# Side-chain substitutions in an antibody against an LprI-like protein

The target is a bacterial lysozyme inhibitor LprI-like N-terminal domain-containing protein, possibly just one domain of it.

Target sequence: MRFPMTASLSRGLSAALLTALAALPLTLHAQAGAACDPASTAAASRNACAVQAFQEADTALNIRYLDVMQQLPQGKRTGLRHDQNGWIKGRTARCKAATRDSETQPEGPRLYHDCLTAATQERMQALERWLQH

Starting antibody Fv, numbered sequentially along each chain: VH: EVQLVESGGGLVQPGGSLRLSCAASGFTSKRGMTHWVRQAPGKGLEWVGAIYPGNGNTNYADSVKGRFTISADTSKNTAYLQMNSLRAEDTAVYYCARPDPKDKPLQFAYWGQGTLVTVSS VL: DIQMTQSPSSLSASVGDRVTITCRASQVPNKVLAWYQQKPGKAPKLLIYANYYLQSGVPSRFSGSGSGTDFTLTISSLQPEDFATYYCQQRDPDGNTFGQGTKVEIK

Computed backbone of the complex, before any changes:
């Protein structure tokens, strides 16, 4: 199994799981994350799958970013570092804004992470353009 | 078969110089970086630096910056570690390592056997 | 600036035990982690790359997990050939950093 995610809950996913299980008492200890079961329609499982998909996309982007950085002439590396750091902040801001109306819903964490995944996948081609110049 | 072979290790006095070589064979990709990693006797691994073939980009750990220079001869598929102003704390086995550039461009899938550098009076 | 912290520095275990090694990565952006196994007198061997992926030829009893700055290498059922030293490695924009190592010894 690629990408076993036994503790992959994001802050958003953790909040949604706690909300969906409102009968459970909150504790000072972290609770175990839900597993991603692609066949399940349960909100907790679908949220966990979305978190896992984002972690995979984000890891792929980080690999590509670091690979591009090591290939760039030294004079271009500072520019890409600045651009990537700004882009990451922008990704977070855009996806929070785009999913604000669903934030407290059971599907909120999934919708947020789906937004992050789509934005992250789009960014891959922008990184390629840095090697073309 | 993919292979990395280090050579050039030996005994050298403090303040001296030594050049290590990393000969690569069996690699089909030109994109992977060549990294140098050292291990002092009984100690852990320490990354030293790297060179990207094709454009000559280098990067170094702070502990060796200004004293060590990494270069490459792509026609010989060989990387070099020039070590100057050697200190006792540079005593280590020196490994060269390469990623698998297609699938794993960042992590060291291939390692040489290591060559020992001893810096002692 | 932030060093990789690997724990424990050593442990004793029996064949069949579940072994867990933890690595706290630096809090720099855009990092990627790997795990290596090293036996005495040998070069390190890549086990886990890109945080989670099992290197070809590595037995499935090895797994990588983690999030944020805390990453874990797990050996689900320790075998005699697994007694070795294990290192985590962070790749980030400025270079590479290894943890100090975890020696796994036979009990």
């Amino acid at each position: 199994m690629r990408f076993p995610m036994t503790a992959s809950l994001s802050r958003g996913l953790s909040a949604a799981l706690l909300t969906a299980l409102a009968a459970l008492p909150l504790t000072l200890h972290a609770q175990a994350g839900a597993a991603c079961d692609p066949a399940s329609t349960a909100a907790a499982s679908r949220n966990a799958c979305a978190v896992q998909a984002f972690q995979e996309a984000d890891t792929a982007l980080n690999i590509r970013y670091l690979d591009v950085m090591q290939q760039l002439p030294q004079g271009k590396r500072t520019g890409l570092r600045h651009d990537q750091n700004g882009w990451i902040k922008g990704r977070t801001a855009r996806c929070k804004a785009a999913t604000r109306d669903s934030e407290t819903q059971p599907e909120g964490p999934r919708l947020y992470h789906d937004c992050l995944t789509a934005a992250t996948q789009e960014r891959m081609q922008a990184l390629e353009r840095w090697l073309q110049h | 078969e993919v292979q990395l072979v280090e050579s050039g290790g030996g005994l050298v006095q403090p303040g001296g110089s030594l050049r290590l070589s990393c000969a690569a064979s069996g690699f089909t990709s030109k994109r992977g970086m060549t990294h140098w990693v050292r291990q002092a006797p009984g100690k852990g691994l320490e990354w030293v630096g790297a060179i990207y073939p094709g454009n000559g980009n280098t990067n170094y750990a702070d502990s060796v910056k200004g004293r060590f220079t990494i270069s490459a001869d792509t026609s010989k598929n060989t990387a070099y570690l020039q070590m100057n102003s050697l200190r006792a704390e540079d005593t280590a086995v020196y490994y060269c390592a390469r990623p698998d550039p297609k699938d794993k461009p960042l992590q060291f899938a291939y390692w040489g056997q290591g060559t020992l550098v001893t810096v002692s009076s | 600036d932030i060093q990789m912290t690997q724990s424990p520095s050593s442990l004793s275990a029996s064949v069949g035990d579940r072994v867990t090694i933890t690595c706290r990565a630096s809090q720099v952006p855009n990092k990627v982690l790997a795990w290596y196994q090293q036996k005495p007198g040998k070069a390190p061997k890549l086990l886990i790359y890109a945080n989670y992926y099992l290197q070809s030829g590595v037995p499935s009893r090895f797994s990588g997990s983690g999030s944020g700055t805390d990453f874990t290498l797990t050996i689900s059922s320790l075998q005699p050939e697994d007694f070795a030293t294990y290192y985590c490695q962070q790749r980030d924009p400025d270079g590479n950093t290894f943890g100090q190592g975890t020696k796994v010894e036979i009990k």

Every structure and binding outcome here is a computational prediction, not a measurement.

## Heavy-chain Asn55Glu

Consider heavy-chain Asn55Glu in CDR-H2, where the asparagine hydrogen-bonds to the backbone of target Gln71. Relative to the starting design, predicted affinity is raised, and this mutant becomes the incumbent.

The binder shifts, and Glu55 only grazes Gln71. Glutamate cannot donate a hydrogen bond as asparagine does, and the contacts do not explain the gain.

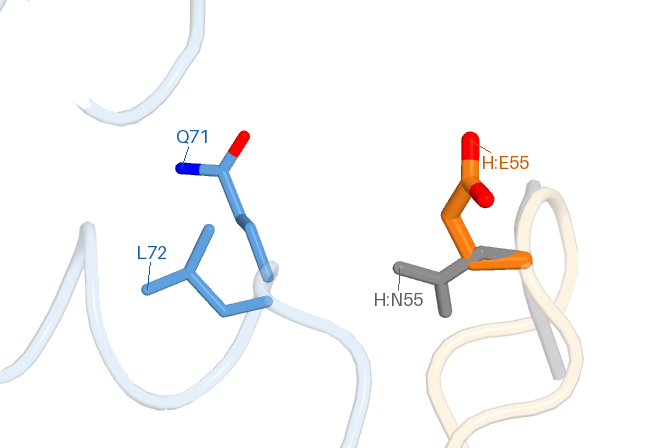
Heavy-chain Asn55Glu beside target Gln71 and Leu72, with the old side chain gray, the new one orange and target residues blue. Only one of the repeated predictions is pictured each time, with dashes for its possible hydrogen bonds; the text follows the consensus of the predictions, so the two can differ.

## Light-chain Arg91Glu and Pro93Val

In CDR-L3, light-chain Arg91 hydrogen-bonds to target Gln70, and Pro93 rests against target Leu66. With Arg91Glu and Pro93Val, predicted affinity seems far lower than the incumbent's.

In the shifted pose, Glu91 merely brushes Leu66. Val93 meets target Met69, Gln70 and Arg77, and light-chain Asp92 gains a salt bridge to target Arg81. Losing arginine's long reach to Gln70 may outweigh these additions, though either substitution could be responsible.

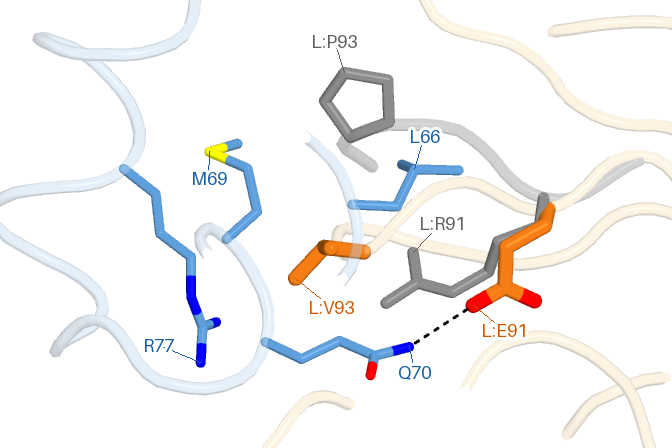
Light-chain Arg91Glu and Pro93Val near target Leu66, Met69, Gln70 and Arg77, with the old binder laid onto the new pose.

## Heavy-chain Met33His and light-chain Lys31Leu

Heavy-chain Met33 in CDR-H1 lies against target Gln70, while light-chain Lys31 in CDR-L1 bonds through its backbone to target Asn62. Met33His with Lys31Leu likely makes a much looser binder than the incumbent.

The prediction settles on no reliable arrangement, so there are no new contacts to interpret. One substitution replaces a flexible side chain with a ring and the other removes a charge, but their effects cannot be separated.

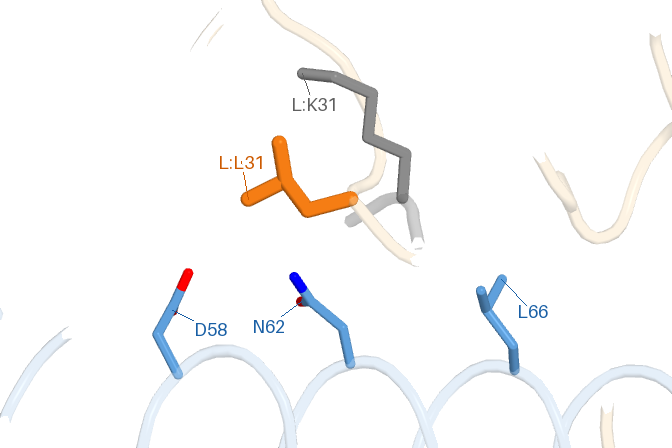
Light-chain Lys31Leu near target Asp58, Asn62 and Leu66, with the mutant laid onto the earlier pose.

## Light-chain Lys31Ile

Here light-chain Lys31Ile is examined alone, at the residue whose backbone bonds to target Asn62. Predicted binding is greatly diminished.

The backbone bond survives, but the binder moves. Despite new packing elsewhere, heavy-chain Asn57 loses its bond to target Leu72, heavy-chain Leu106 leaves target Leu66, and light-chain Ala50 leaves target Ile63. Lysine's charge or flexibility may help seat the antibody in a way that branched isoleucine cannot.

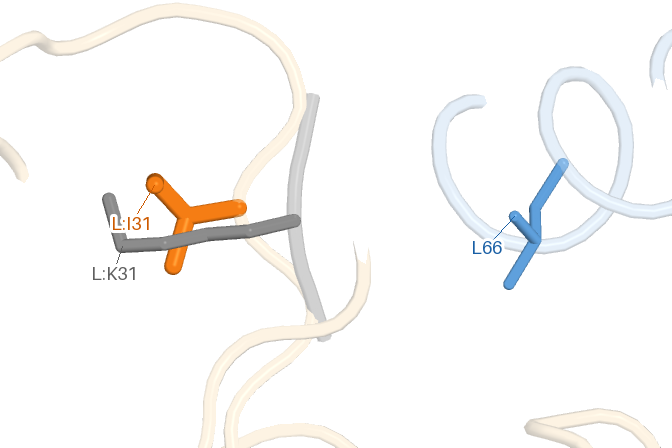
Light-chain Lys31Ile beside target Leu66.

## Light-chain Val32Leu

Light-chain Val32Leu enlarges a CDR-L1 residue that lightly touches target Thr59, Asn62, Ile63 and Leu66. The mutant is predicted to associate with the target far less readily than the incumbent.

Leu32 presses against Asn62 and the pose changes, separating heavy-chain Pro105 from target Asp67 and light-chain Ala50 from Ile63. The extra bulk probably wedges neighboring loops away from the helix.

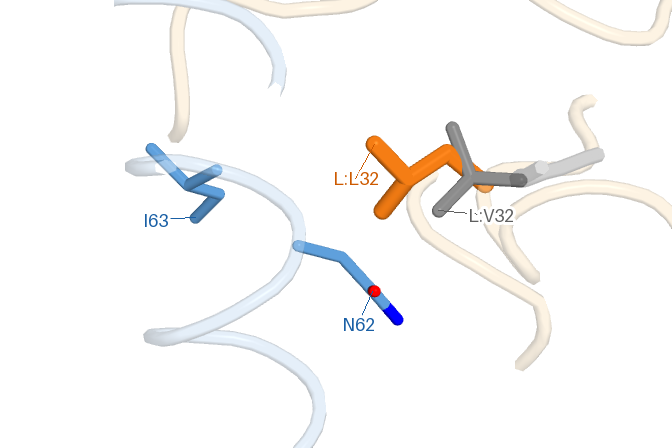
Light-chain Val32Leu near target Asn62 and Ile63, with the old binder laid onto the new pose.

## Heavy-chain Thr58Phe and light-chain Pro93Glu

Consider heavy-chain Thr58Phe, at a CDR-H2 position with no consistent target contact, together with light-chain Pro93Glu, where proline rests on target Leu66. Predicted affinity is raised, and this mutant, still carrying Glu55, becomes the incumbent.

Phe58 only skims target Gln74 and Arg77. Glu93 hydrogen-bonds to target Tyr65, lies against both Tyr65 and Arg81, and bonds through its backbone to Arg77. As the binder resettles, heavy-chain Gly54, Glu55 and Asn57 gain bonds to the backbones of target Gln70, Gln74 and Met69, respectively. An acid plausibly suits this arginine-rich patch, although this mutant alone cannot apportion the credit.

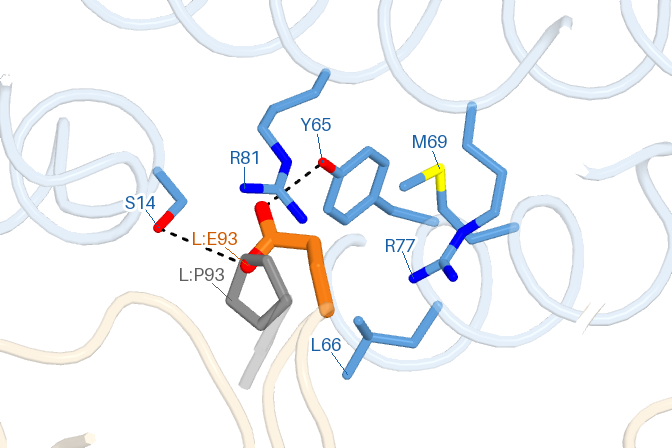
Light-chain Pro93Glu near target Tyr65, Leu66, Met69, Arg77 and Arg81, with the old binder laid onto the new pose.

## Light-chain Asn30Ile and Lys31Asn

In the new incumbent, light-chain Asn30 grazes target Asn62 and Ile88, and Lys31 lies against target Leu66. With Asn30Ile and Lys31Asn, modelled affinity appears far lower.

Ile30 contacts target Asn62, Tyr65 and Leu66, while Asn31 touches and bonds to Asn62. However, the binder shifts, and heavy-chain Gly54 and Glu55 lose their backbone bonds. Closer CDR-L1 contact may come at CDR-H2's expense. The result fits a preference for Lys31 without clearing Ile30.

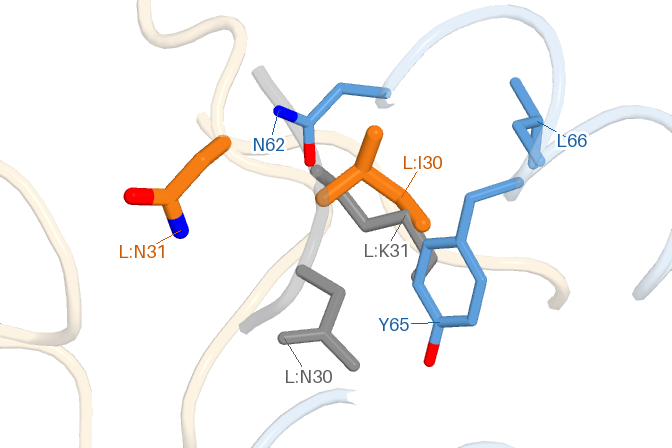
Light-chain Asn30Ile and Lys31Asn near target Asn62, Tyr65 and Leu66, with the old binder laid onto the new pose.

## Heavy-chain Tyr52Asp and Glu55Asp

In CDR-H2, heavy-chain Tyr52 leans on target Gln70, while Glu55 rests on target Pro73 and shares a backbone bond with Gln74. Tyr52Asp with Glu55Asp likely makes a looser binder than the incumbent.

Asp52 finds no lasting contact, and Asp55 only brushes target Leu72 and Pro73. The bonds from heavy-chain Gly54 to Gln70 and Asn57 to target Met69 also disappear. Two short, nearby acids may fit this turn poorly or repel each other.

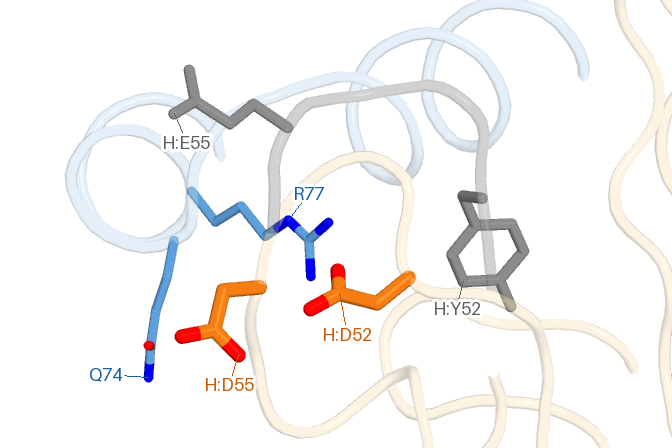
Heavy-chain Tyr52Asp and Glu55Asp near target Gln74 and Arg77, with the old binder laid onto the new pose.

## Heavy-chain Asn57Phe

Here heavy-chain Asn57Phe is examined. This CDR-H2 asparagine hydrogen-bonds to target Arg77 and to the backbones of target Met69, Gln70 and Leu72. Predicted binding is essentially unaffected, and the incumbent stays.

Phe57 lies against Gln70 and forms a backbone bond with it, while heavy-chain Tyr52 gains contact with target Gln71. The added packing apparently offsets the lost polar network.

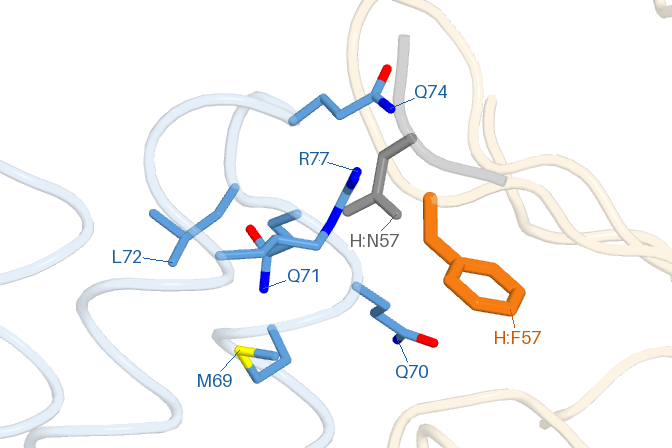
Heavy-chain Asn57Phe among target Met69, Gln70, Gln71, Leu72, Gln74 and Arg77.

## Heavy-chain Pro53His and light-chain Asp92Tyr

Heavy-chain Pro53His and light-chain Asp92Tyr replace residues that only skim target Gln70 and Leu66, respectively. The mutant is expected to associate far less readily than the incumbent.

His53 has no stable contact, and Tyr92 still only skims Leu66. The pose shifts, breaking CDR-H2's bonds to the target backbone at Met69, Gln70 and Gln74. Proline may be needed to shape that loop, or the larger tyrosine may disturb CDR-L3.

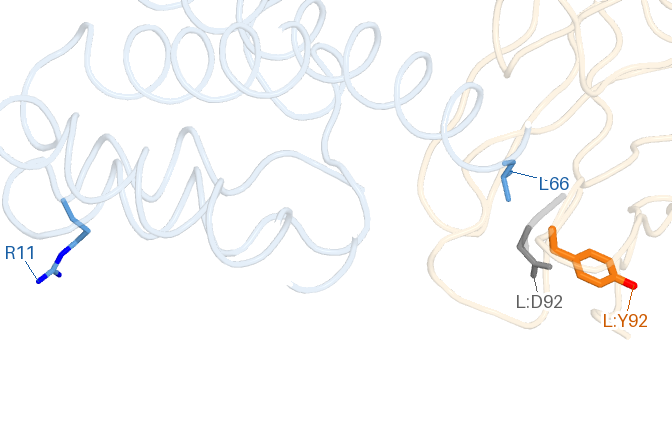
Light-chain Asp92Tyr near target Arg11 and Leu66.

## Light-chain Asp94Leu

Consider light-chain Asp94Leu, which removes CDR-L3's salt bridge to target Arg81. Relative to the incumbent, predicted affinity is lowered.

Leu94 settles against target Gln70 and Arg77 in a shifted pose. Light-chain Glu93 takes over the salt bridge but loses its packing with target Tyr65 and its backbone bond to Arg77. Two acids probably serve this patch better than one.

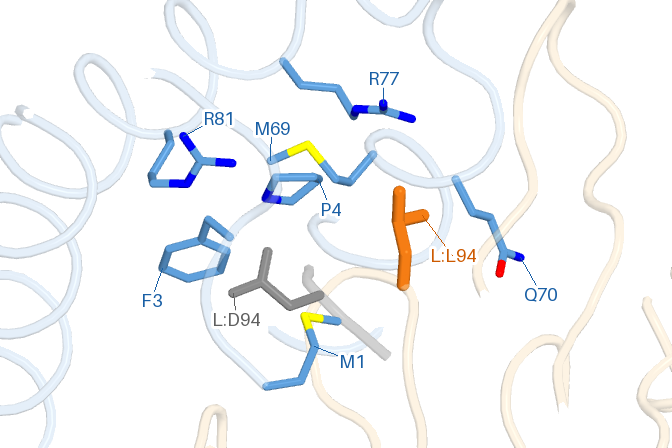
Light-chain Asp94Leu with target residues including Met69, Gln70, Arg77 and Arg81.

## Light-chain Asn30Gly

Light-chain Asn30Gly strips away a side chain that lightly touches target Asn62 and Ile88. Predicted affinity seems about the same as the incumbent's, so the substitution is not kept.

Gly30 grazes target Asn62, Tyr65 and Leu66, and light-chain Glu93 trades Tyr65 packing for a salt bridge to target Arg81. The asparagine side chain appears to contribute little.

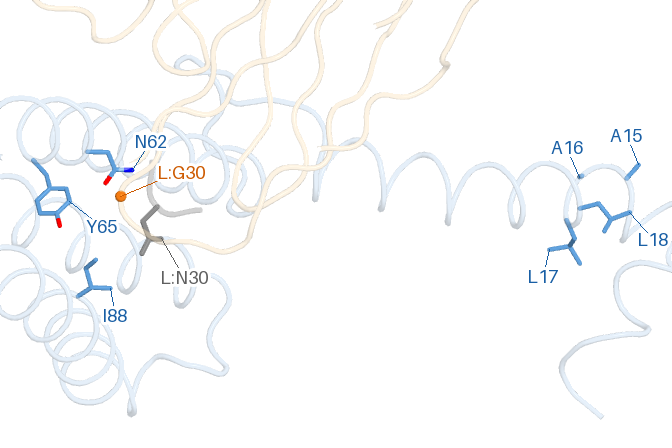
Light-chain Asn30Gly with target residues including Asn62, Tyr65 and Ile88.

## Heavy-chain Gly56Phe and light-chain Glu93Gln

Heavy-chain Gly56 in CDR-H2 brushes target Gln74, while light-chain Glu93 engages target Tyr65, Arg77 and Arg81. Gly56Phe with Glu93Gln likely gives a looser binder than the incumbent.

Phe56 finds no steady partner. Gln93 keeps the Tyr65 hydrogen bond and Arg81 contact but not the Arg77 bond, and CDR-H2 loses bonds to the target backbone as the binder moves. The cost could come from neutralizing the acid, from crowding a turn that needs glycine, or from both.

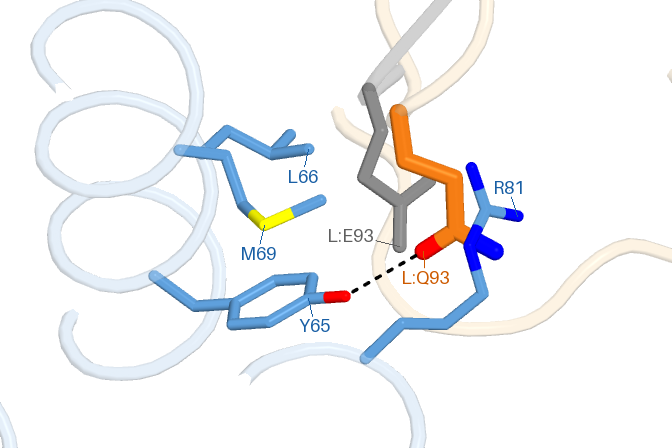
Light-chain Glu93Gln near target Tyr65, Leu66, Met69 and Arg81, with the old binder laid onto the new pose.

## Heavy-chain Phe58Tyr and light-chain Arg91Pro

Here heavy-chain Phe58Tyr and light-chain Arg91Pro are examined together. Phe58 skims target Gln74 and Arg77, and Arg91 hydrogen-bonds to target Gln70. Predicted binding is sharply diminished.

Tyr58 makes the same light contacts, while Pro91 only grazes target Leu66 and Gln70. CDR-H2 slides toward target Gln71, losing backbone bonds to Gln70 and Gln74. Arg91Pro is the likelier cause, since both mutants lacking this arginine fare badly, though neither isolates it.

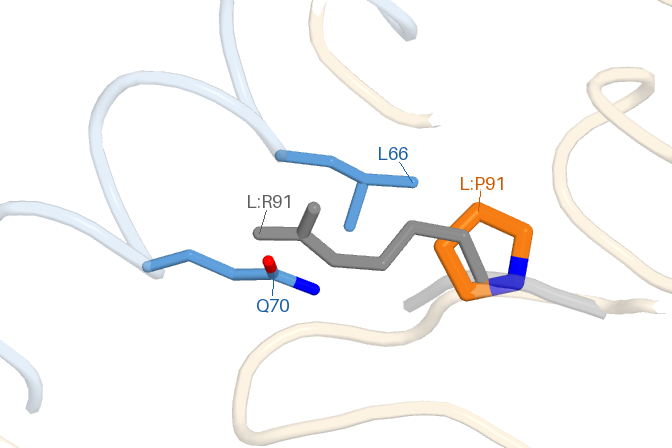
Light-chain Arg91Pro near target Leu66 and Gln70, with the old binder laid onto the new pose.

## Light-chain Tyr53Gly

Light-chain Tyr53Gly removes a CDR-L2 ring that just reaches target Glu56. The mutant is predicted to associate less readily than the incumbent.

Gly53 has no consistent target contact. So faint a lost interaction hardly explains the result, but glycine may also make the loop more flexible.

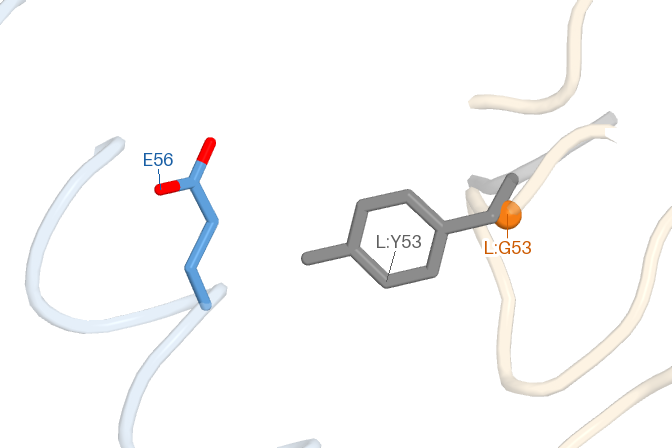
Light-chain Tyr53Gly beside target Glu56.

## Light-chain Glu93Pro

Consider light-chain Glu93Pro, which restores the original residue in place of the glutamate contacting target Tyr65, Arg77 and Arg81. Relative to the incumbent, predicted affinity is greatly lowered.

Pro93 returns to target Leu66, the pose shifts, and CDR-H2 loses its bonds to target Met69 and Gln74, along with heavy-chain Gly54's bond to Gln70. Because heavy-chain Phe58 is still present, this mutant isolates position 93. Glutamate seems to anchor a pose that benefits both chains.

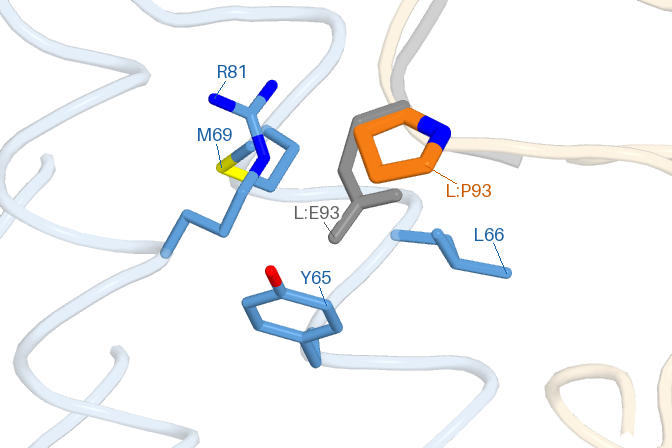
Light-chain Glu93Pro near target Tyr65, Leu66, Met69 and Arg81, with the old binder laid onto the new pose.

## Heavy-chain Tyr52Ser and Gly54Arg

Heavy-chain Tyr52 leans on target Gln70, and Gly54 shares a backbone bond with it. With Tyr52Ser and Gly54Arg, computed affinity appears about the same, so the incumbent stays.

Ser52 hydrogen-bonds to Gln70's backbone, while Arg54 grazes target Gln71. The shifted loop loses several bonds, but heavy-chain Glu55 now rests on target Leu72, and Phe58 on Gln70 and Arg77. These new contacts may compensate, suggesting that the ring at position 52 is replaceable in some settings.

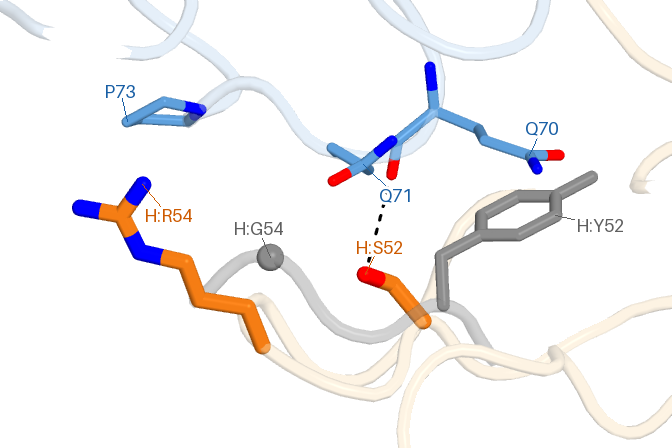
Heavy-chain Tyr52Ser and Gly54Arg near target Gln70, Gln71 and Pro73, with the old binder laid onto the new pose.

## What this target wants from a binder

The best design carries heavy-chain Asn55Glu and Thr58Phe with light-chain Pro93Glu. It is predicted to bind far better than the starting antibody, with a confidently modelled interface.

Its sequence: VH: EVQLVESGGGLVQPGGSLRLSCAASGFTSKRGMTHWVRQAPGKGLEWVGAIYPGEGNFNYADSVKGRFTISADTSKNTAYLQMNSLRAEDTAVYYCARPDPKDKPLQFAYWGQGTLVTVSS VL: DIQMTQSPSSLSASVGDRVTITCRASQVPNKVLAWYQQKPGKAPKLLIYANYYLQSGVPSRFSGSGSGTDFTLTISSLQPEDFATYYCQQRDEDGNTFGQGTKVEIK

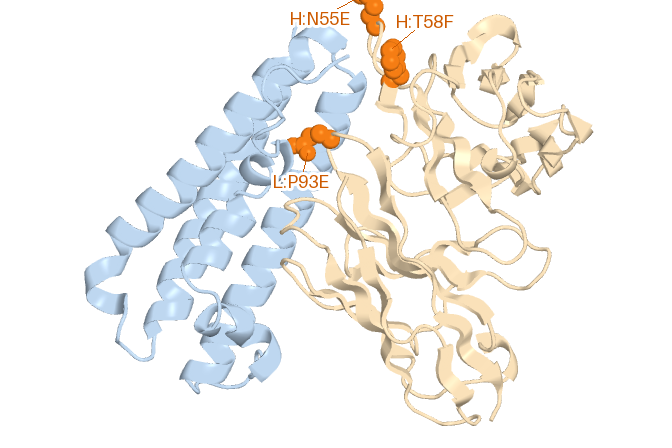
The whole complex, with the target pale blue, the binder pale orange and side chains that differ from the start as orange spheres.

The predictions favor acids at light-chain positions 93 and 94, facing target Tyr65, Arg77 and Arg81. They also favor light-chain Arg91 as a long hydrogen-bonding partner for target Gln70, which heavy-chain Met33 and Tyr52 flank.

Along the target helix, the models prefer long, flexible light-chain Lys31 against Leu66 and compact Val32 beside it. Heavy-chain Pro105 and Leu106 and light-chain Ala50 supply nonpolar contact around target Ile63 and Leu66, while light-chain Asn51, Tyr52 and Ser67 reach target Thr59 and Gln55. No mutant tests those supporting residues.

Where the helix ends, the predictions favor a CDR-H2 that follows the backbone from target Met69 to Gln74, with glutamate at heavy-chain position 55. There is some freedom here: position 57 accepts phenylalanine, Ser52 with Arg54 is tolerated, and Phe58's own contribution is unresolved. Light-chain position 30 can lose its side chain.

The predictions disfavor replacing light-chain Lys31 or Arg91, enlarging Val32, trimming Tyr53, removing either of the acids at 93 and 94, and pairing aspartates at heavy-chain 52 and 55. Above all, they discourage gaining a local contact at the price of pulling the other loops out of position.